The target is a DUF4154 domain-containing protein from Sphingomonas.

Target sequence: MPAAIVFEPNNTSSLAEASAIERAVGSGISIGNATIRTRRVPVTALDSLKGYRVAFVTTGTRADYDQIAAVATRHGVVTITSDRSCVLTARCVVGIENGTRVQITVSRSAARAVKARFGSAFLMLVKEI

Starting nanobody (VHH), numbered sequentially like the target: QVQLQESGGGLVQAGGSLRLSCAASGTTVSTNKMGWYRQAPGKEREFVATIHTDDDTKYADSVKGRFTISRDNAKNTVYLQMNSLKPEDTAVYYCAVKAMASYNSRFYGIYWGQGTQVTVSS

Here is the predicted structure of the unmutated complex.
Amino acid sequence: MPAAIVFEPNNTSSLAEASAIERAVGSGISIGNATIRTRRVPVTALDSLKGYRVAFVTTGTRADYDQIAAVATRHGVVTITSDRSCVLTARCVVGIENGTRVQITVSRSAARAVKARFGSAFLMLVKEI
Amino acid sequence: QVQLQESGGGLVQAGGSLRLSCAASGTTVSTNKMGWYRQAPGKEREFVATIHTDDDTKYADSVKGRFTISRDNAKNTVYLQMNSLKPEDTAVYYCAVKAMASYNSRFYGIYWGQGTQVTVSS
């Protein structure tokens, strides 16, 4: 299953973040019965998201969060971010915060907008907002 | 190490009430997210209710207004008050806690109790 990495080509930190996501995923990670592989999608080509179920949203694309959210909603794409503000404003569905312990946050309204379905055990592990 | 012991299940007539209890050891109910789940025969385990460390509660739509999750920190126990019970509430009810997945882990996991049977007759 392909996952998009949404990035801004003219933003050095967005490019670095995209590379870090690619390294973390490597040749693929297994989630359920699917293997996730990443592919970069620049903010100038957001229509490409129609072919994806999941998109990692780099923080360097903050200026485009509204547009990214609108396209993700239209195509049912679950967005994953490390930027808490994207989740708090319901423009991203899933937030991952790295600290002493990994915390996962889910926006209920954003999840509903993209028609995301999460397993009930996963929802025990997350903070729903 | 973490152990959850449910009690209070049984047979009850439709419209009746039950209170389930979940006594915890090896973890603290006041500092961890706690929840109740249920599993009917032939179905997947489903969410019923959770209580977060700040006392924020959430309920499945099917039980809102009828069920109440609460905790007693002094007894290290979580409760599920079930009112206006219906035959479709018949299930094994499981207590759950979100706690460190293993000693010294950066990740959380879920620990489950053994379950208690609730049967609602029409």

All structures and binding effects described here are computed, and none has been measured.

Trial 1 introduces R106→V + I110→W, both in CDR3, and what you get is a large decline in predicted binding. In the starting design, binder R106 hydrogen-bonds to the backbone of target G99 and pairs backbone to backbone with target V102. Binder I110 rests against the target's helical A121, M124 and L125. The variant has no reliable placement on the target. Tryptophan may be too bulky for that patch, but the two mutations cannot be judged separately.

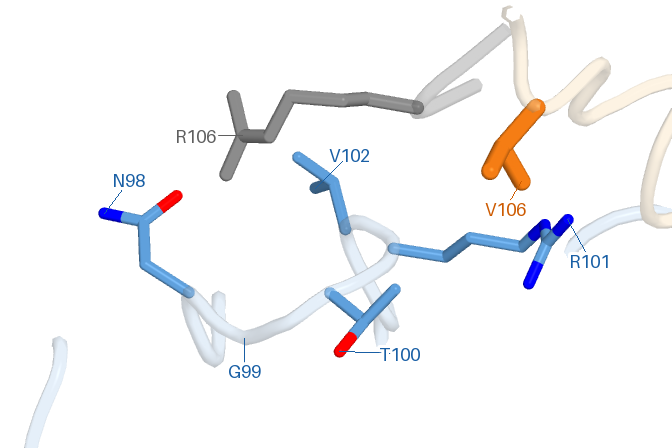
R106→V near target G99 and V102, with the variant laid onto the earlier pose, the old side chain gray, the new one orange and target residues blue. In every panel, a dashed line is a polar contact in that particular model; some don't hold up in repeat predictions, and the text doesn't count them.

Trial 2 is K98→R, in CDR3. The predicted outcome is a gain of affinity. The lysine lies against target L125 and hydrogen-bonds to its backbone. Arginine does the same and also reaches target M124, although binder K58 loses contact with target E128. Its longer, flatter side chain probably covers more of the helix while still donating to the backbone. This becomes the working design.

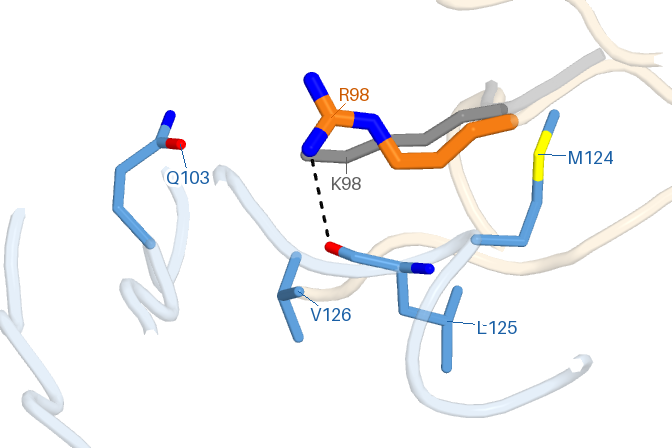
K98→R beside target M124, L125 and V126.

Were the binder to take on A96→L, as in trial 3, the result would be a large loss of predicted binding. This CDR3 alanine sits directly against target M124, and with leucine the complex can no longer be modelled with confidence. The likely reason is that the methionine leaves little room for a larger neighbor.

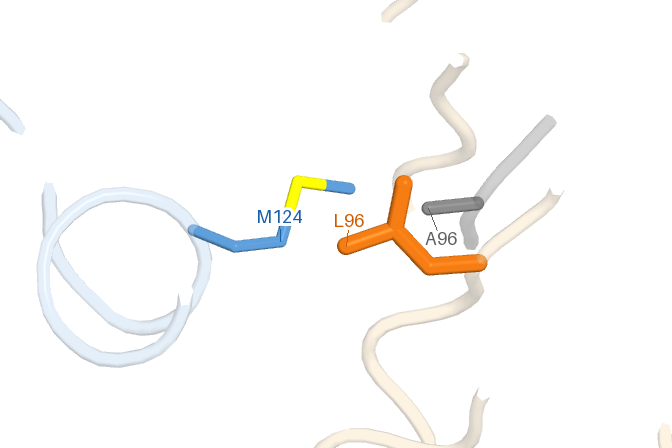
A96→L beside target M124.

Trial 4 brings M34→K to CDR1, and predicted binding declines. Both side chains only graze target M124, yet binder K33 loses its hydrogen bond to that residue's backbone, and binder Y108 loses its bond to target Q103. Position 34 usually faces a nanobody's core, so a charge there may unsettle the surrounding loops.

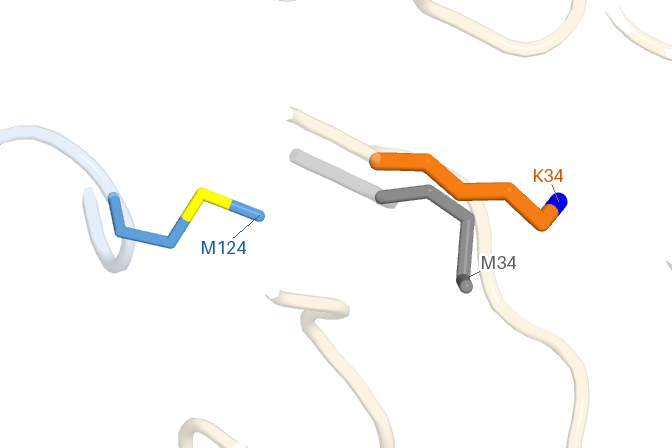
M34→K near target M124.

Trial 5 combines H52→E + M100→P, and the prediction is a gain of affinity. In CDR2, the histidine leans on target K127, whereas the glutamate just brushes target V126 and K127. In CDR3, proline keeps the methionine's contact with target R101. Binder K58 regains target E128, and binder R98 moves its hydrogen bond from the backbone of target L125 to that of V126. An acid near a lysine may help, as may a stiffer loop, but neither effect is isolated. Both mutations join the working design.

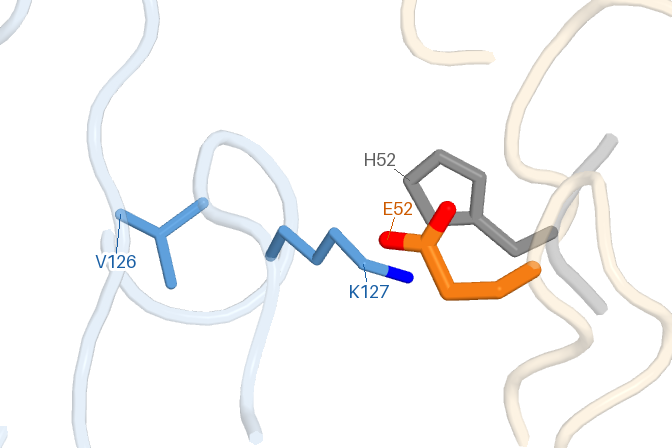
H52→E near target V126 and K127.

With M34→W + D54→N + V97→I, trial 6 would be expected to lose some binding. Binder positions 34 and 97 stay at the fringe of target M124. The clearest change is in CDR2, where neutral asparagine gives up the salt bridge between D54 and target K127. Binder K33 again loses its bond to the backbone of target M124. A new salt bridge from binder K58 to target E128 apparently does not make up for these losses.

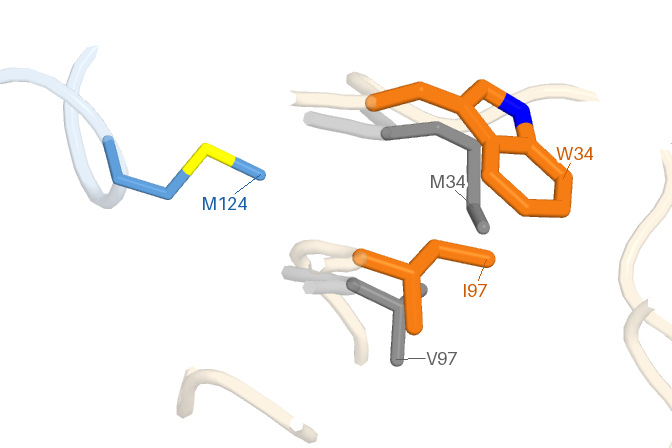
M34→W and V97→I near target M124.

Introduce G35→R + D56→W + R106→K in trial 7 and predicted binding drops sharply. Binder G35, in CDR1, hardly meets the target, while the arginine hydrogen-bonds to target S120, presses on L123 and M124, and forms a salt bridge with E128. The CDR2 tryptophan lies against target R108 and E128. Binder K106 keeps the backbone pairing with target V102 but loses the bond to G99.

These additions come with a rearrangement. Binder K33 gains a salt bridge to target E128 but loses its bond to the M124 backbone, framework Y37 comes off that methionine, and binder E52 ends up near the like charge of target E128. The bulkier residues may win their contacts by displacing better ones.

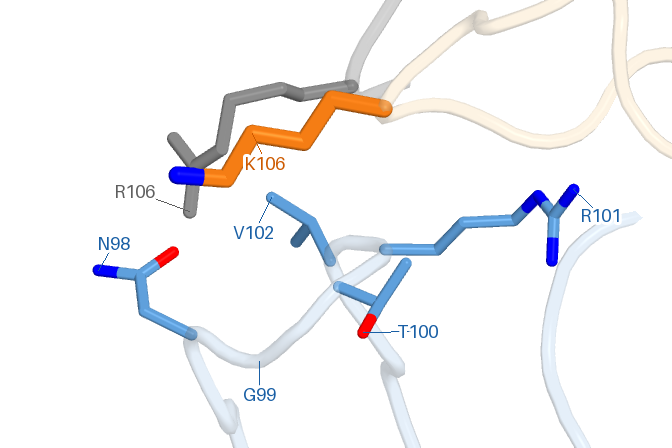
R106→K beside target R101 and V102.

Trial 8 is R106→G + G109→N, both in CDR3, with a predicted loss of affinity. Glycine retains the backbone pairing with target V102 but not the bond to G99, and binder position 109 remains at the edge of target L125. Binder R98 also loses its hydrogen bond to target V126. Removing the side chain at 106 may loosen the loop, though the asparagine could share responsibility.

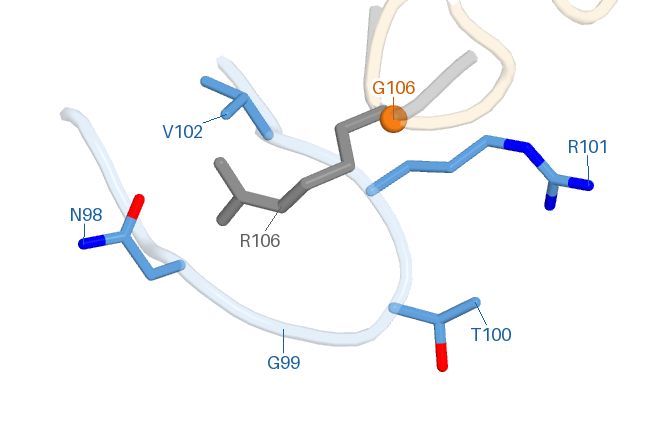
R106→G near target G99 and V102.

Were the binder to adopt I110→F, as in trial 9, predicted binding would fall steeply. Isoleucine fits against target A121, M124 and L125, while the phenylalanine variant finds no dependable pose. Both residues are hydrophobic, so shape probably matters here. Together with the tryptophan in trial 1, this suggests that the patch has no room for an aromatic ring.

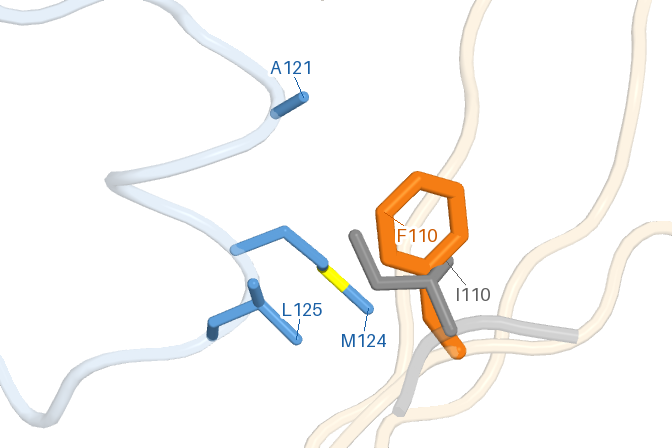
I110→F beside target A121, M124 and L125.

Trial 10 introduces R98→H + Y108→T + I110→F, and what you get is a large decline in predicted binding, with no trustworthy model of the complex. In the working design, binder R98 holds target L125 and the V126 backbone, and binder Y108 lies on target R101 and hydrogen-bonds to Q103. Since I110→F is this damaging alone, the trial says little about the other two mutations.

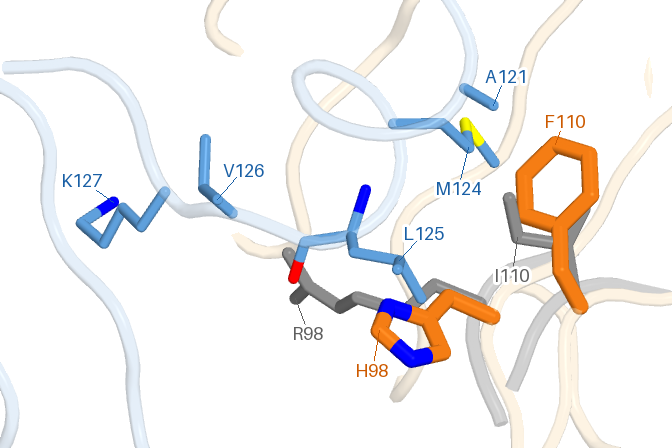
R98→H and I110→F near target A121, M124, L125 and V126, with the variant laid onto the earlier pose.

Trial 11 is K33→Y + V97→I + R98→F. The predicted outcome is a large loss of affinity, and the binder's position becomes uncertain. Binder K33 normally hydrogen-bonds to the backbone of target L123, M124 and V126, where the helix ends, and binder R98 also bonds to V126. Exposed carbonyls at a helix end suit positively charged donors, which aromatic rings would replace poorly. That is a plausible explanation, although no mutation is tested alone here.

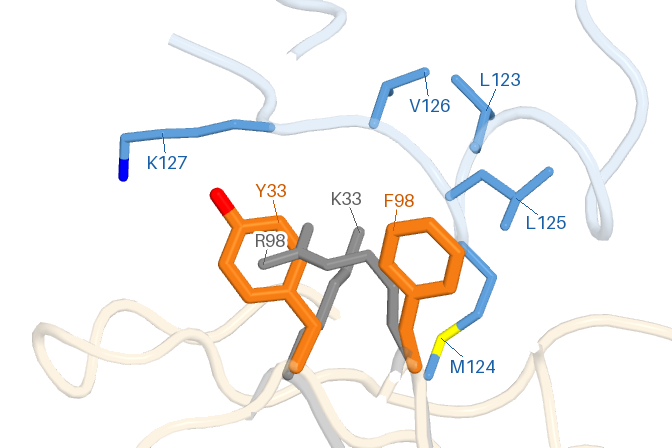
K33→Y and R98→F near target L123 to V126, with the variant laid onto the earlier pose.

With R106→Y, trial 12 would be expected to leave binding about the same. Tyrosine gives up the bond to target G99, but hydrogen-bonds to target N98 and lies along T100, R101 and V102. The backbone pairing with V102 survives. The exchange seems even, suggesting that this position does not need a positive charge. The working design keeps arginine.

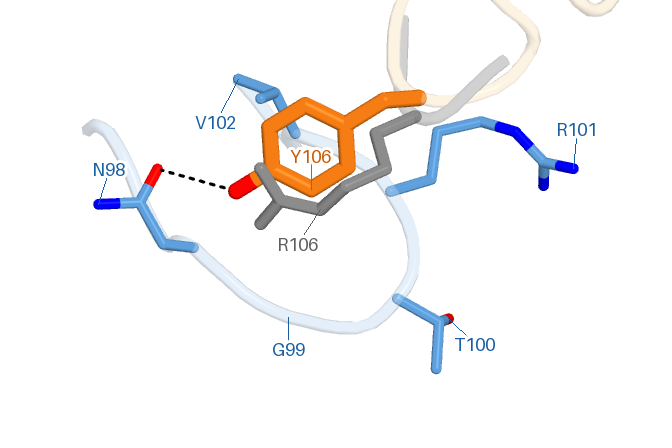
R106→Y along target N98 to V102.

Introduce K58→R + F107→Y in trial 13 and there is no clear shift in predicted binding. Like the lysine, the CDR2 arginine touches target R108 and E128 and sits close to the positive charge of the former. It adds a hydrogen bond to the E128 backbone. Binder Y107 rests on target V102 just as phenylalanine does. The added bond brings no evident net benefit, and the pair is not carried forward.

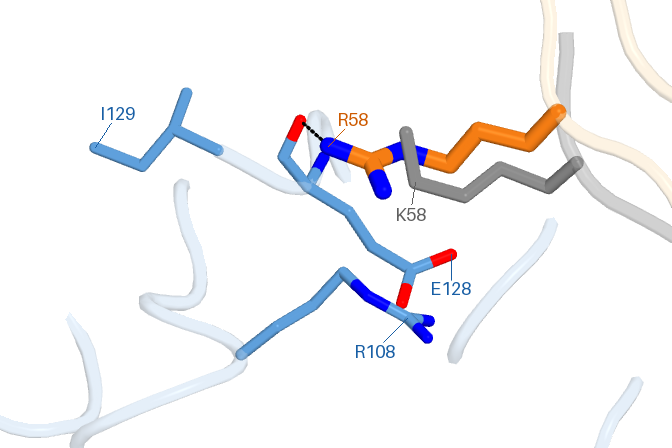
K58→R beside target R108 and E128.

Trial 14 is M34→I + K58→P + F107→G, for which the prediction is a large loss of affinity. Binder position 34 stays peripheral. Proline loses target E128 and only skims R108, while glycine makes a backbone hydrogen bond to target R101 but leaves V102 without the aromatic ring. Binder Y37 also loses its bond to target S120, and binder R98 shifts back from target V126 to L125. Lost packing at separate sites probably contributes, though the cost cannot be divided among the mutations.

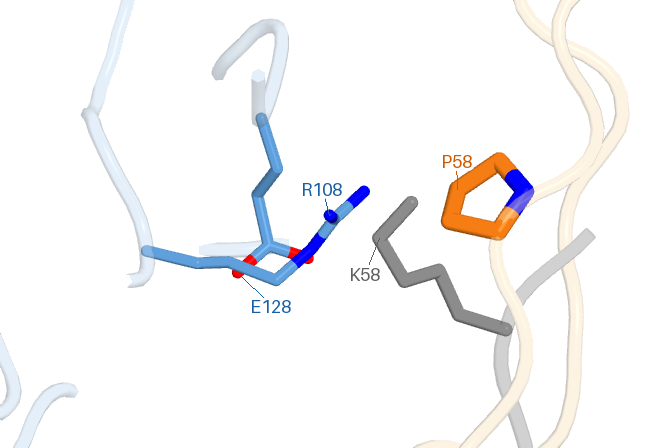
K58→P near target R108 and E128.

Were the binder to take on R98→Q, as in trial 15, the result would be a large loss of predicted binding. The arginine covers target L125 and bonds to the V126 backbone, and without it no credible pose emerges. Glutamine can donate hydrogen bonds, but it is shorter and uncharged. Because lysine and arginine both support a pose, while variants with glutamine, histidine or phenylalanine do not, the position appears to need reach and positive charge.

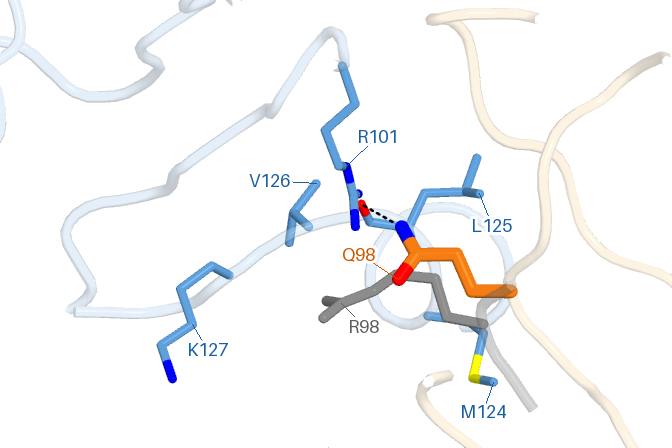
R98→Q near target L125 and V126.

Trial 16 introduces K58→R + S105→T + G109→T, and predicted binding improves. Binder R58 again adds a hydrogen bond to the backbone of target E128. In CDR3, T105 keeps the serine's backbone bond to target R101, and T109, like the glycine, scarcely reaches target L125. Binder Y108 gains a hydrogen bond to target R101. K58→R gives no net gain in its trial 13 pairing, so the threonines may help by shaping the loop, but their part is not isolated. All three mutations are kept.

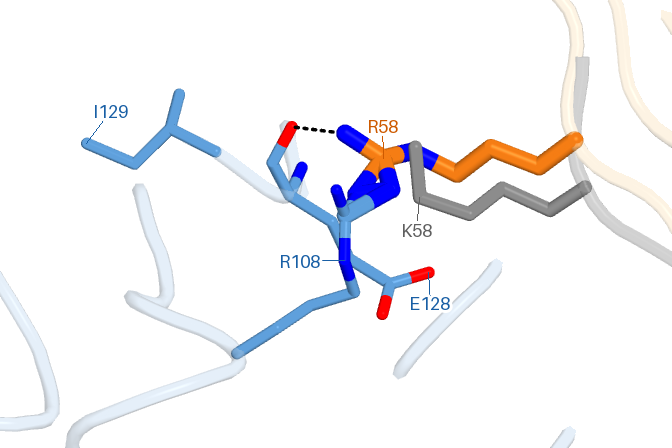
K58→R beside target R108, E128 and I129.

This last working design is the best overall, carrying H52→E + K58→R + K98→R + M100→P + S105→T + G109→T. It is predicted to bind far better than the starting nanobody, with moderate confidence in the modelled interface.

Final sequence: QVQLQESGGGLVQAGGSLRLSCAASGTTVSTNKMGWYRQAPGKEREFVATIETDDDTRYADSVKGRFTISRDNAKNTVYLQMNSLKPEDTAVYYCAVRAPASYNTRFYTIYWGQGTQVTVSS

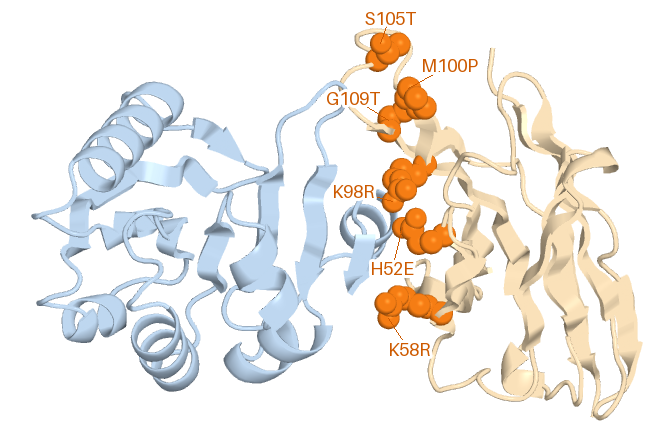
The whole final complex, with the target pale blue, the binder pale orange and the side chains that differ from the start as orange spheres.

The predictions favor a binder that fits closely around the target's helix end, from S120 to V126. Long, positively charged side chains at binder positions 33 and 98 meet the backbone there, with arginine preferred at 98. Binder Y37 bonds to target S120 and covers M124, position 96 does better with alanine than leucine, and position 110 favors isoleucine over aromatic rings.

Along the target's G99 to V102 loop, the favored designs keep the backbone pairing at binder position 106, with either arginine or tyrosine, and aromatic residues at binder 107 and 108. On the other side, they keep binder D54 against target K127 and a long basic residue at 58 beside target E128. The predictions argue against adding bulk around target M124, shortening and neutralizing binder R98, and replacing binder M34, since every variant that does so fares worse.